Scientist: The target is an AraC family ligand binding domain-containing protein from Streptomyces.

Target sequence: MSQTGHPYAALTAVFVGDFTMPRGVKFATHQHPVHQLAWSAKGLLRIRTDSGSWLLPPSLALWIPAGLPHATEAEGDTVMRSPYVDPARCPESAAWTEPTVLAVGPSCAP

Starting binder: MSKLEELEKVMEKYMKLFEEAKSEEEAQEAMADFVAYAIAFAAQNKDLRKEASKVLGRFLRWVDENGKFKSQ

The predicted pose of the binder on its target:
């Protein structure tokens, strides 16, 4: 996180964040040079960028391209398990340049 | 072999690498490598994006259930 000076920019491999967030916890707007797949195993995440705002139950994930500023809020008690991906390790993962929603399931539908 | 069957086979490879990891770093690397592969796959195969996302979701939930390493 930008506030803590986390050294994710020096990673030679990918790094996974795993945060337990009580309702109302938020991370102020920050950015990092690695891609992030924002996803929570439990709870509800809100992600805000200049281009939009997303509310993510466990059935949705948001791909956040490297370098894109974003803020994160827990709308409920949340277990956030966001993989980080170094663009240098997988250049094809830079195919999306904007935040992109993925329906990762499981769906409540049949 | 269809493209989706190929993606699922790659998922199984990374699940095995995750299970065989001897350190937190190796496990995290296996997880992130499949995520990167699945994202690239979804971007390159737009007609399969929904199904690829479901495969990715199965992987994420499997890792969550089988994670042995703490984030702290």

Colleague: Every structure and outcome here is computed, and no binding has been measured.

Scientist: The first design combines Glu29Gly, Arg49Leu and Asp64Asn in the binder. Glu29 grazes target Arg89, Arg49 hydrogen-bonds to the backbone of target Val101, and Asp64 touches target Ala41 and forms a salt bridge with Arg81. What happens?

Colleague: Computed binding goes down sharply, and no reliable pose emerges. Losing charged partners and putting a flexible glycine in helix 2 could both contribute. The starting binder remains the running best.

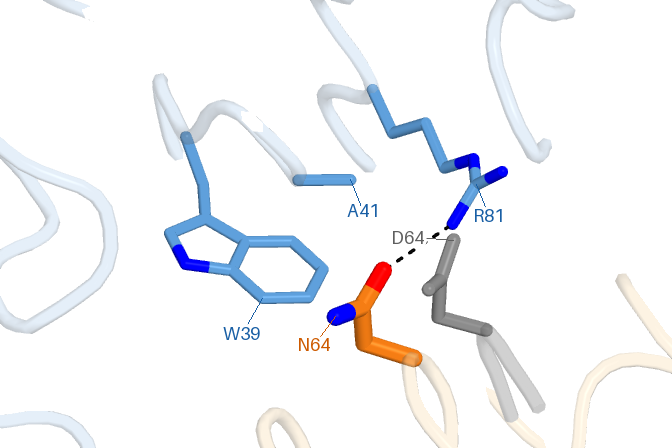
Asp64Asn near target Trp39, Ala41 and Arg81, with the old side chain gray, the new one orange and target residues blue. Dashes in these pictures mark polar contacts in a single prediction; a bond that most other predictions lack is treated as absent in the text.

Scientist: What about Ala40Asp, Ala43Gln and Leu60Asp? Ala40 rests on target Glu92, Ala43 on Trp96, and Leu60 on Leu37 and Trp39.

Colleague: The calculation strongly disfavors them and cannot place the binder with confidence. Asp40 may repel target Glu92, and Asp60 would bring a charge into a hydrophobic patch.

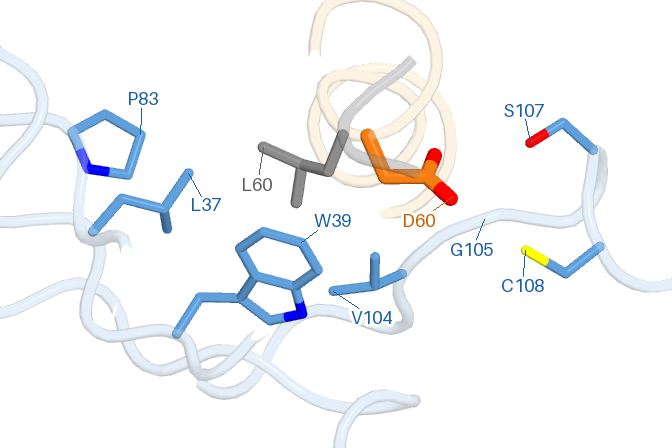
Leu60Asp beside target Leu37, Trp39 and Pro83.

Scientist: And Ser53Ala alone? That serine, in helix 3, sits against target Ala103.

Colleague: It is a large predicted loss. The binder shifts and Ala53 meets target Leu102. Binder Arg49 moves onto target Trp96, while it and Arg61 lose hydrogen bonds to the backbone of target Val101 and Val104, respectively. Why removing a hydroxyl does this is unclear.

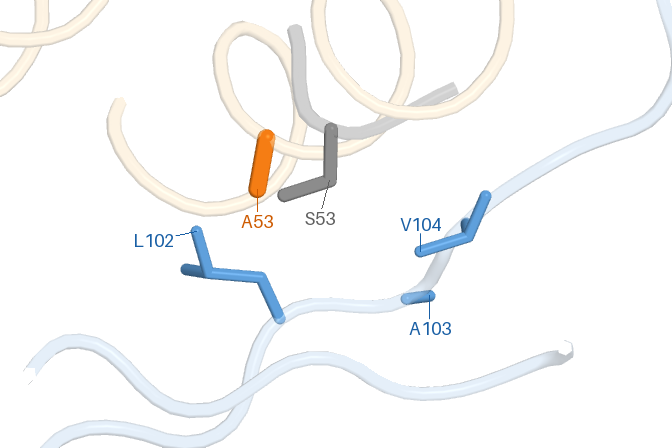
Ser53Ala with target Leu102, Ala103 and Val104.

Scientist: Suppose Asp64Tyr replaces the aspartate that touches target Ala41 and pairs with Arg81.

Colleague: Predicted affinity increases, making this the running best. Tyr64 keeps target Ala41 and reaches Val79. The ring's broader packing probably outweighs losing the salt bridge and binder Arg61's hydrogen bond to the backbone of target Gly105.

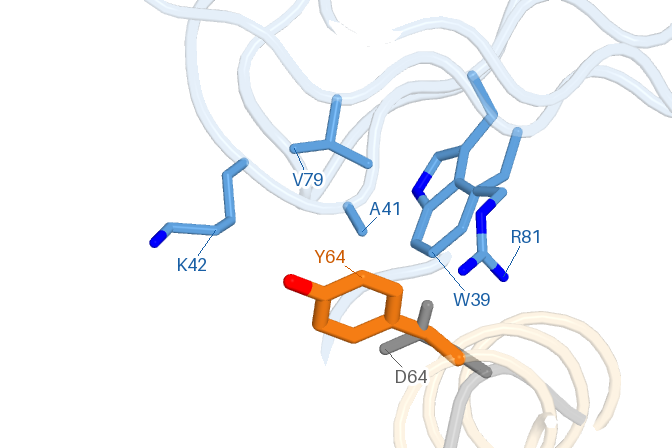
Asp64Tyr among target Ala41, Val79 and Arg81.

Scientist: With Tyr64 in place, what do Lys50Glu, Leu60Met and Phe69Leu do? Leu60 lies on target Trp39, while Lys50 and Phe69 only brush target Ala103 and Asp18.

Colleague: Computed binding is about level, so the running best stands. Met60 spreads across target Leu37, Trp39, Pro83 and Val104, Glu50 stays peripheral, and Leu69 has no stable partner. Binder Val35 and Ser53 lose target Leu37 and Ala103, perhaps offsetting the extra packing.

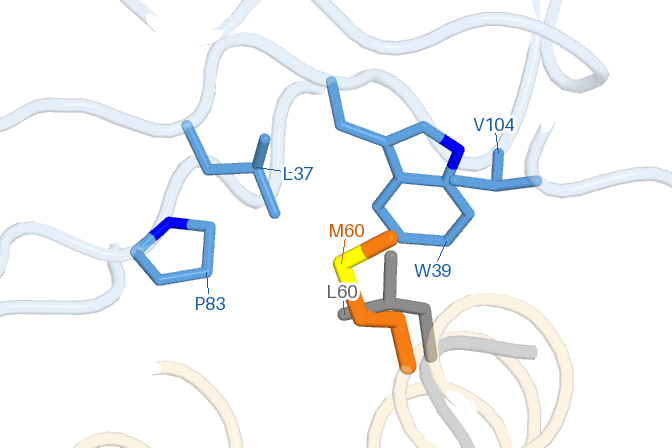
Leu60Met with target Leu37, Trp39, Pro83 and Val104.

Scientist: How does Ala42Leu fare, in helix 2, where the alanine touches target Trp96?

Colleague: Predicted affinity hardly moves, and it isn't kept. Leu42 adds target Leu102, and binder Leu60 and Arg61 pick up target Pro83 and Gly105, but Val35 loses target Leu37. There seems to be room for a larger hydrophobic side chain here.

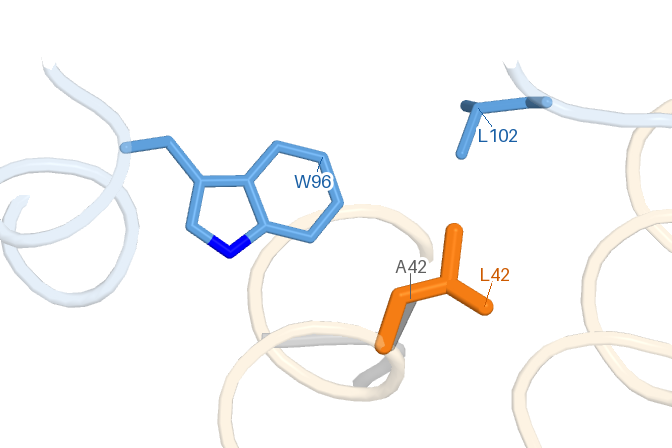
Ala42Leu next to target Trp96 and Leu102.

Scientist: Next is Ser53Val. In the running best, the serine nestles against target Leu102 and Ala103.

Colleague: That is expected to hurt badly, and the pose becomes uncertain. A branched side chain may crowd this close approach, though bulk cannot explain the loss with alanine.

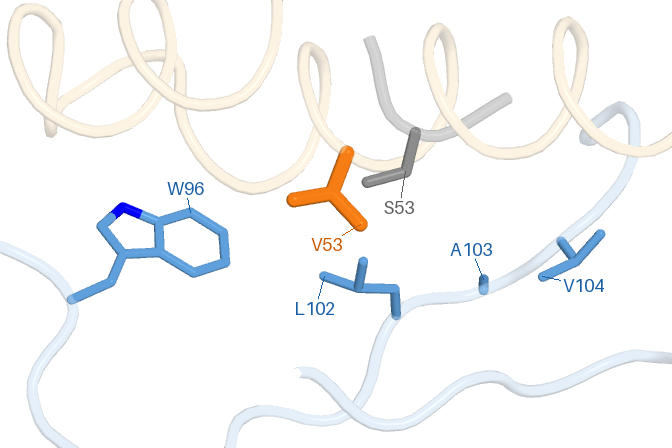
Ser53Val facing target Leu102, Ala103 and Val104.

Scientist: What about Ile39Glu, where the isoleucine packs against target Trp63 and Trp96?

Colleague: The predicted loss is large, with no dependable pose. Burying a carboxylate against these aromatic rings probably costs hydration and sacrifices hydrophobic packing.

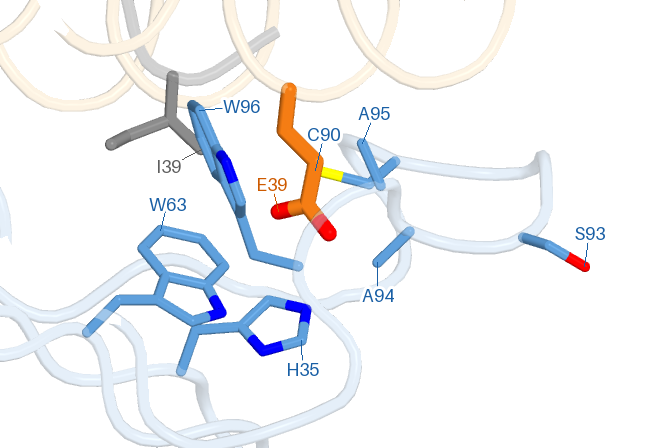
Ile39Glu near target Trp63, Cys90 and Trp96.

Scientist: Take Asp33Glu, Lys50Tyr and Arg61Met together. Asp33 forms a salt bridge with target Arg89, Lys50 skims Ala103, and Arg61 lies on Trp39.

Colleague: Computed binding goes down steeply. Glu33 keeps the salt bridge, Met61 still meets target Trp39, and Tyr50 finds no lasting contact. Binder Val35 and Leu56 both leave target Leu37, suggesting looser packing, but the responsible substitution is unclear.

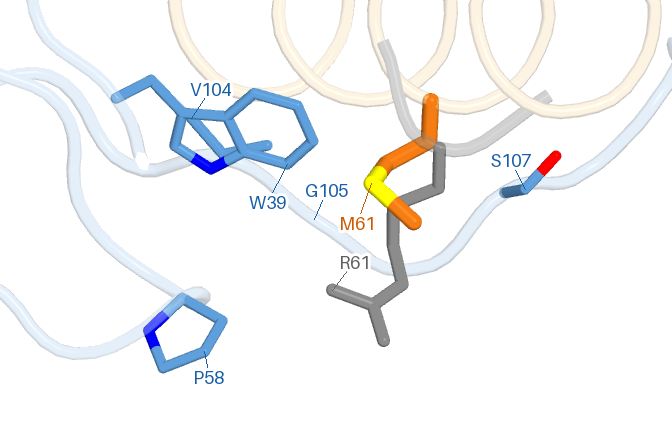
Arg61Met beside target Trp39, Val104 and Gly105.

Scientist: And Ile39Phe, Arg49Ser and Lys54His? Ile39 contacts target Trp63 and Trp96, Arg49 now leans on Trp96, and Lys54 hydrogen-bonds to target Ser107.

Colleague: This design is heavily disfavored by the calculation. Phe39 keeps both tryptophans and adds target Leu102, but Ser49 disengages and His54 only grazes the target's Ala103 to Pro106 stretch. Binder Ala42 and Ala43 lose target Trp96, and Glu29 loses its salt bridge to target Arg89. The larger ring might be displacing helix 2, though the other substitutions could matter as much.

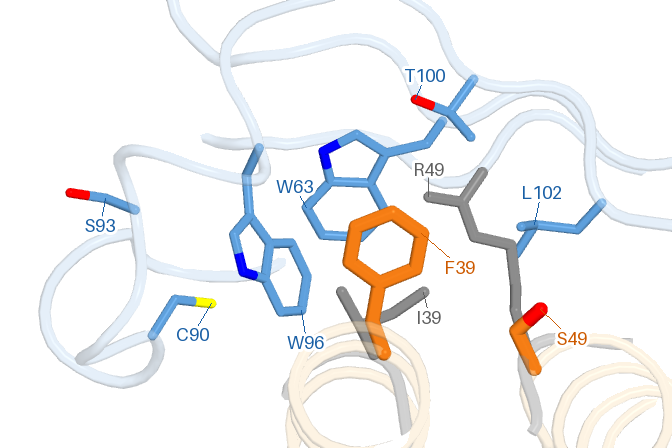
Ile39Phe and Arg49Ser around target Trp63, Trp96 and Leu102.

Scientist: Now consider Val35Met, Ala36Pro and Gly57Lys. Val35 fits against target Leu37, Pro83 and Val85, Ala36 against Cys90, and Gly57 just reaches Val104.

Colleague: Predicted affinity decreases greatly, and the binder has no clear placement. Proline may distort helix 2, and the longer side chains may not fit where small ones sat.

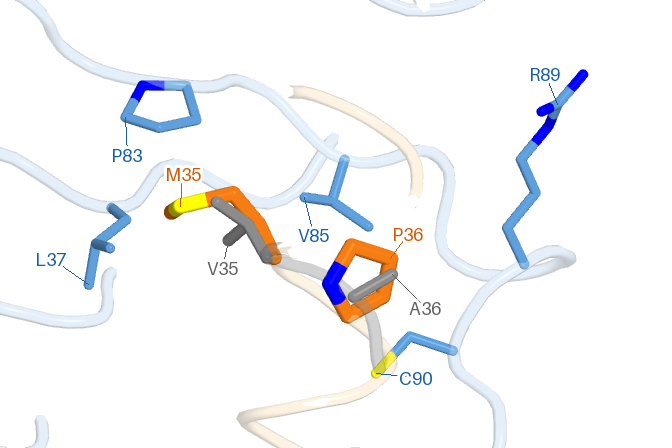
Val35Met and Ala36Pro, overlaid on the earlier design's pose, near target Leu37, Pro83, Val85 and Cys90.

Scientist: What follows from Ala40Gly, Leu56Met and Lys70Val? Leu56 touches target Leu37, while Ala40 and Lys70 make glancing contact with target Glu92 and Asp18.

Colleague: A large predicted loss follows, without a trustworthy pose. Glycine could weaken helix 2 and methionine could fit less snugly, but the old contacts explain little.

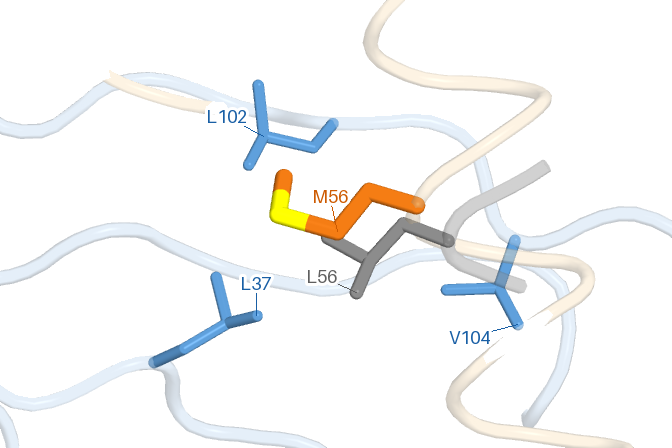
Leu56Met with target Leu37, Leu102 and Val104.

Scientist: How about Glu29Tyr, Ala32Arg and Lys54His? Glu29 pairs with target Arg89, Ala32 lies close to Tyr84 and Val85, and Lys54 bonds to Ser107.

Colleague: They are expected to hurt severely, and no convincing pose forms. Trading a negative charge for a bulky positive one near target Arg89 is a plausible cause, although His54 may contribute.

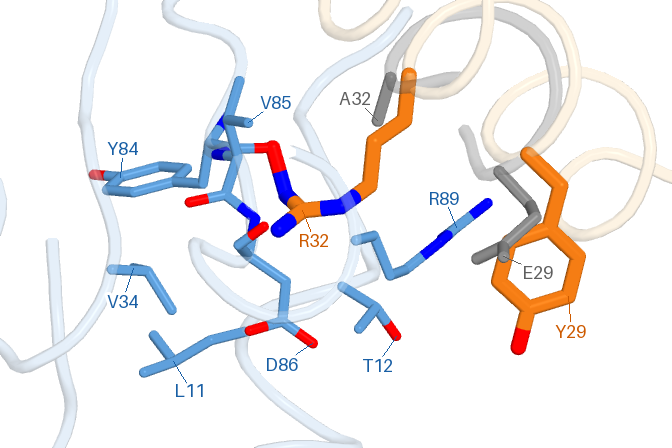
Ala32Arg and Glu29Tyr near target Tyr84, Val85 and Arg89.

Scientist: Then come Gln28Lys, Val35Gln and Leu60Phe. Gln28 rests on target Phe15 and Val16, Val35 on Leu37, Pro83 and Val85, and Leu60 on Trp39.

Colleague: Computed binding goes far down, with the pose unresolved. Glutamine's polar amide probably suits that hydrophobic site poorly, but its effect can't be separated from the others.

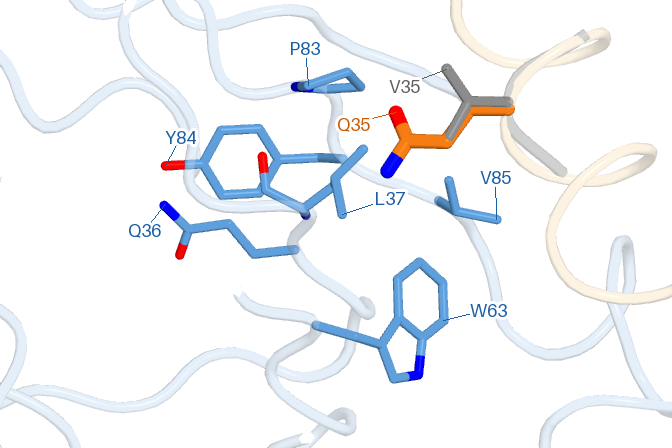
Val35Gln, overlaid on the earlier design's pose, with target Leu37, Pro83 and Val85.

Scientist: What about Gln28Asp, Ala42Met and Ser53Ala? Gln28 contacts target Phe15 and Val16, Ala42 contacts Trp96, and Ser53 contacts Leu102 and Ala103.

Colleague: That is a large predicted gain, and all three join Tyr64 in the running best. Asp28 keeps its packing and, along with binder Lys70, gains a hydrogen bond to the backbone of target Val16. Met42 spans target Trp96 and Leu102, Ala53 makes only light contact, and Leu56 loses target Leu37. Anchoring to the target's strand may help, but no single substitution earns the credit. Ala53 alone was disfavored in the starting binder, so its effect may depend on context.

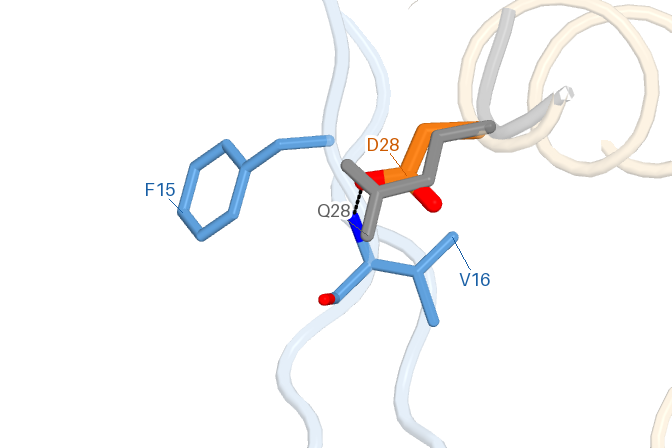
Gln28Asp beside target Phe15 and Val16.

Scientist: From there, what do Glu29Gly, Ala32Gly and Ala36Pro do? Glu29 and Ala32 touch target Val14, Glu29 also pairs with Arg89, and Ala36 meets Cys90.

Colleague: Predicted affinity decreases markedly. Pro36 reaches target Val85, Arg89 and Cys90, but Gly29 loses its partners, Gly32 hardly meets target Val14, and Asp28 comes off target Phe15 and Val16. Glycines and proline likely unsettle this part of helix 2.

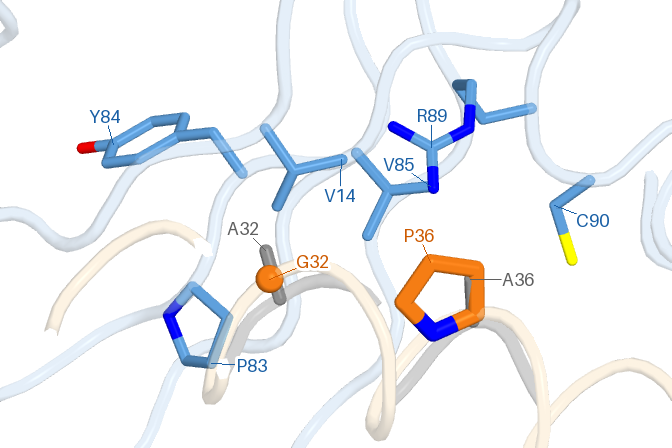
Ala36Pro and Ala32Gly near target Val14, Val85, Arg89 and Cys90.

Scientist: And Ala43Ile, where the alanine lies against target Glu92 and Trp96?

Colleague: The calculation is essentially indifferent, so Ala43 stays. Isoleucine touches the same residues, binder Gln44 gains a hydrogen bond to target Glu92, and Asp28 loses target Phe15. The added bulk apparently finds nothing new to fill.

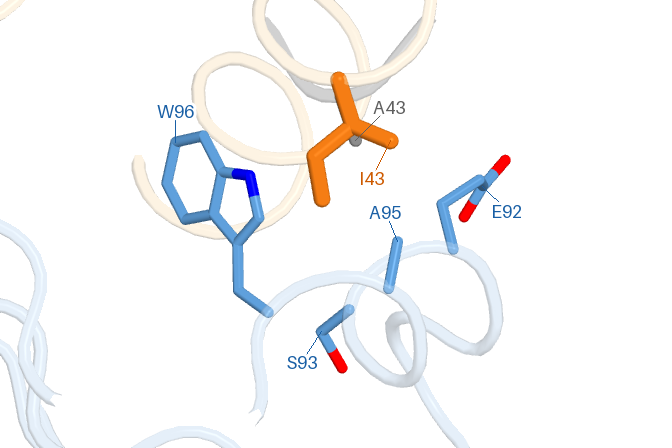
Ala43Ile with target Glu92 and Trp96.

Scientist: What does Met31Leu do? The methionine spans target Val16 and Pro83.

Colleague: Computed binding goes down. Leu31 keeps only target Pro83. Binder Val35 gains target Val85, but Asp28 loses its hydrogen bond to target Val16, and Lys70 its packing there. Methionine's longer reach probably helps hold this region together.

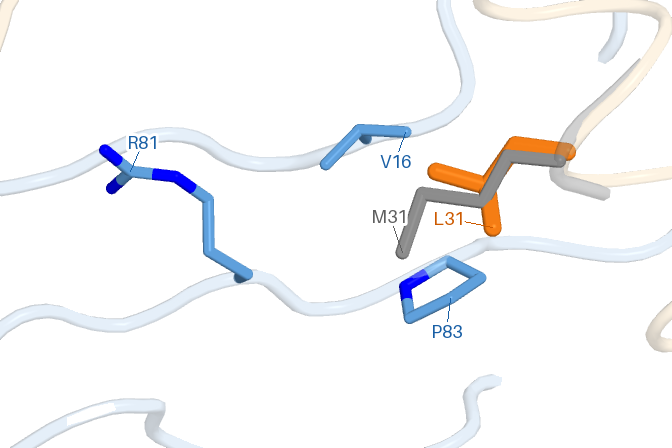
Met31Leu near target Val16, Arg81 and Pro83.

Scientist: Which design is best overall?

Colleague: The one carrying Gln28Asp, Ala42Met, Ser53Ala and Asp64Tyr, with a confidently modelled interface and predicted binding far above the start.

Its sequence is: MSKLEELEKVMEKYMKLFEEAKSEEEADEAMADFVAYAIAFMAQNKDLRKEAAKVLGRFLRWVYENGKFKSQ

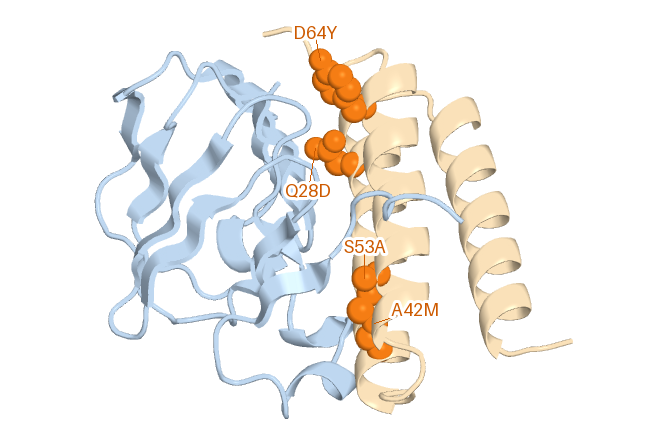
The final complex, with the target pale blue, the binder pale orange and side chains that differ from the start as orange spheres.

Scientist: So what does this target want from a binder?

Colleague: The predictions favor a hydrophobic center, with binder Val35 on target Leu37 and Pro83, Ile39 on Trp63 and Trp96, and Leu60 on Leu37 and Trp39. Single substitutions support methionine at binder position 31, reaching target Val16, and tyrosine at 64, which ends up against target Ala41, Lys42 and Arg81. Asp28, Met42 and Ala53 are favored as a set.

Around that center, the best design has acidic Glu29 and Asp33 facing target Arg89, small alanines at 32, 36 and 40, and Arg61 on target Trp39. Binder Asp28 and Lys70 hydrogen-bond to the backbone of target Val16, and Arg49 to that of Val101.

The predictions argue against glutamate at binder position 39 and valine at 53, while extra bulk alone at 42 or 43 brings little. Less certainly, since those substitutions came in groups, they disfavor polar side chains at 35 and 60, and new glycines or prolines in helix 2.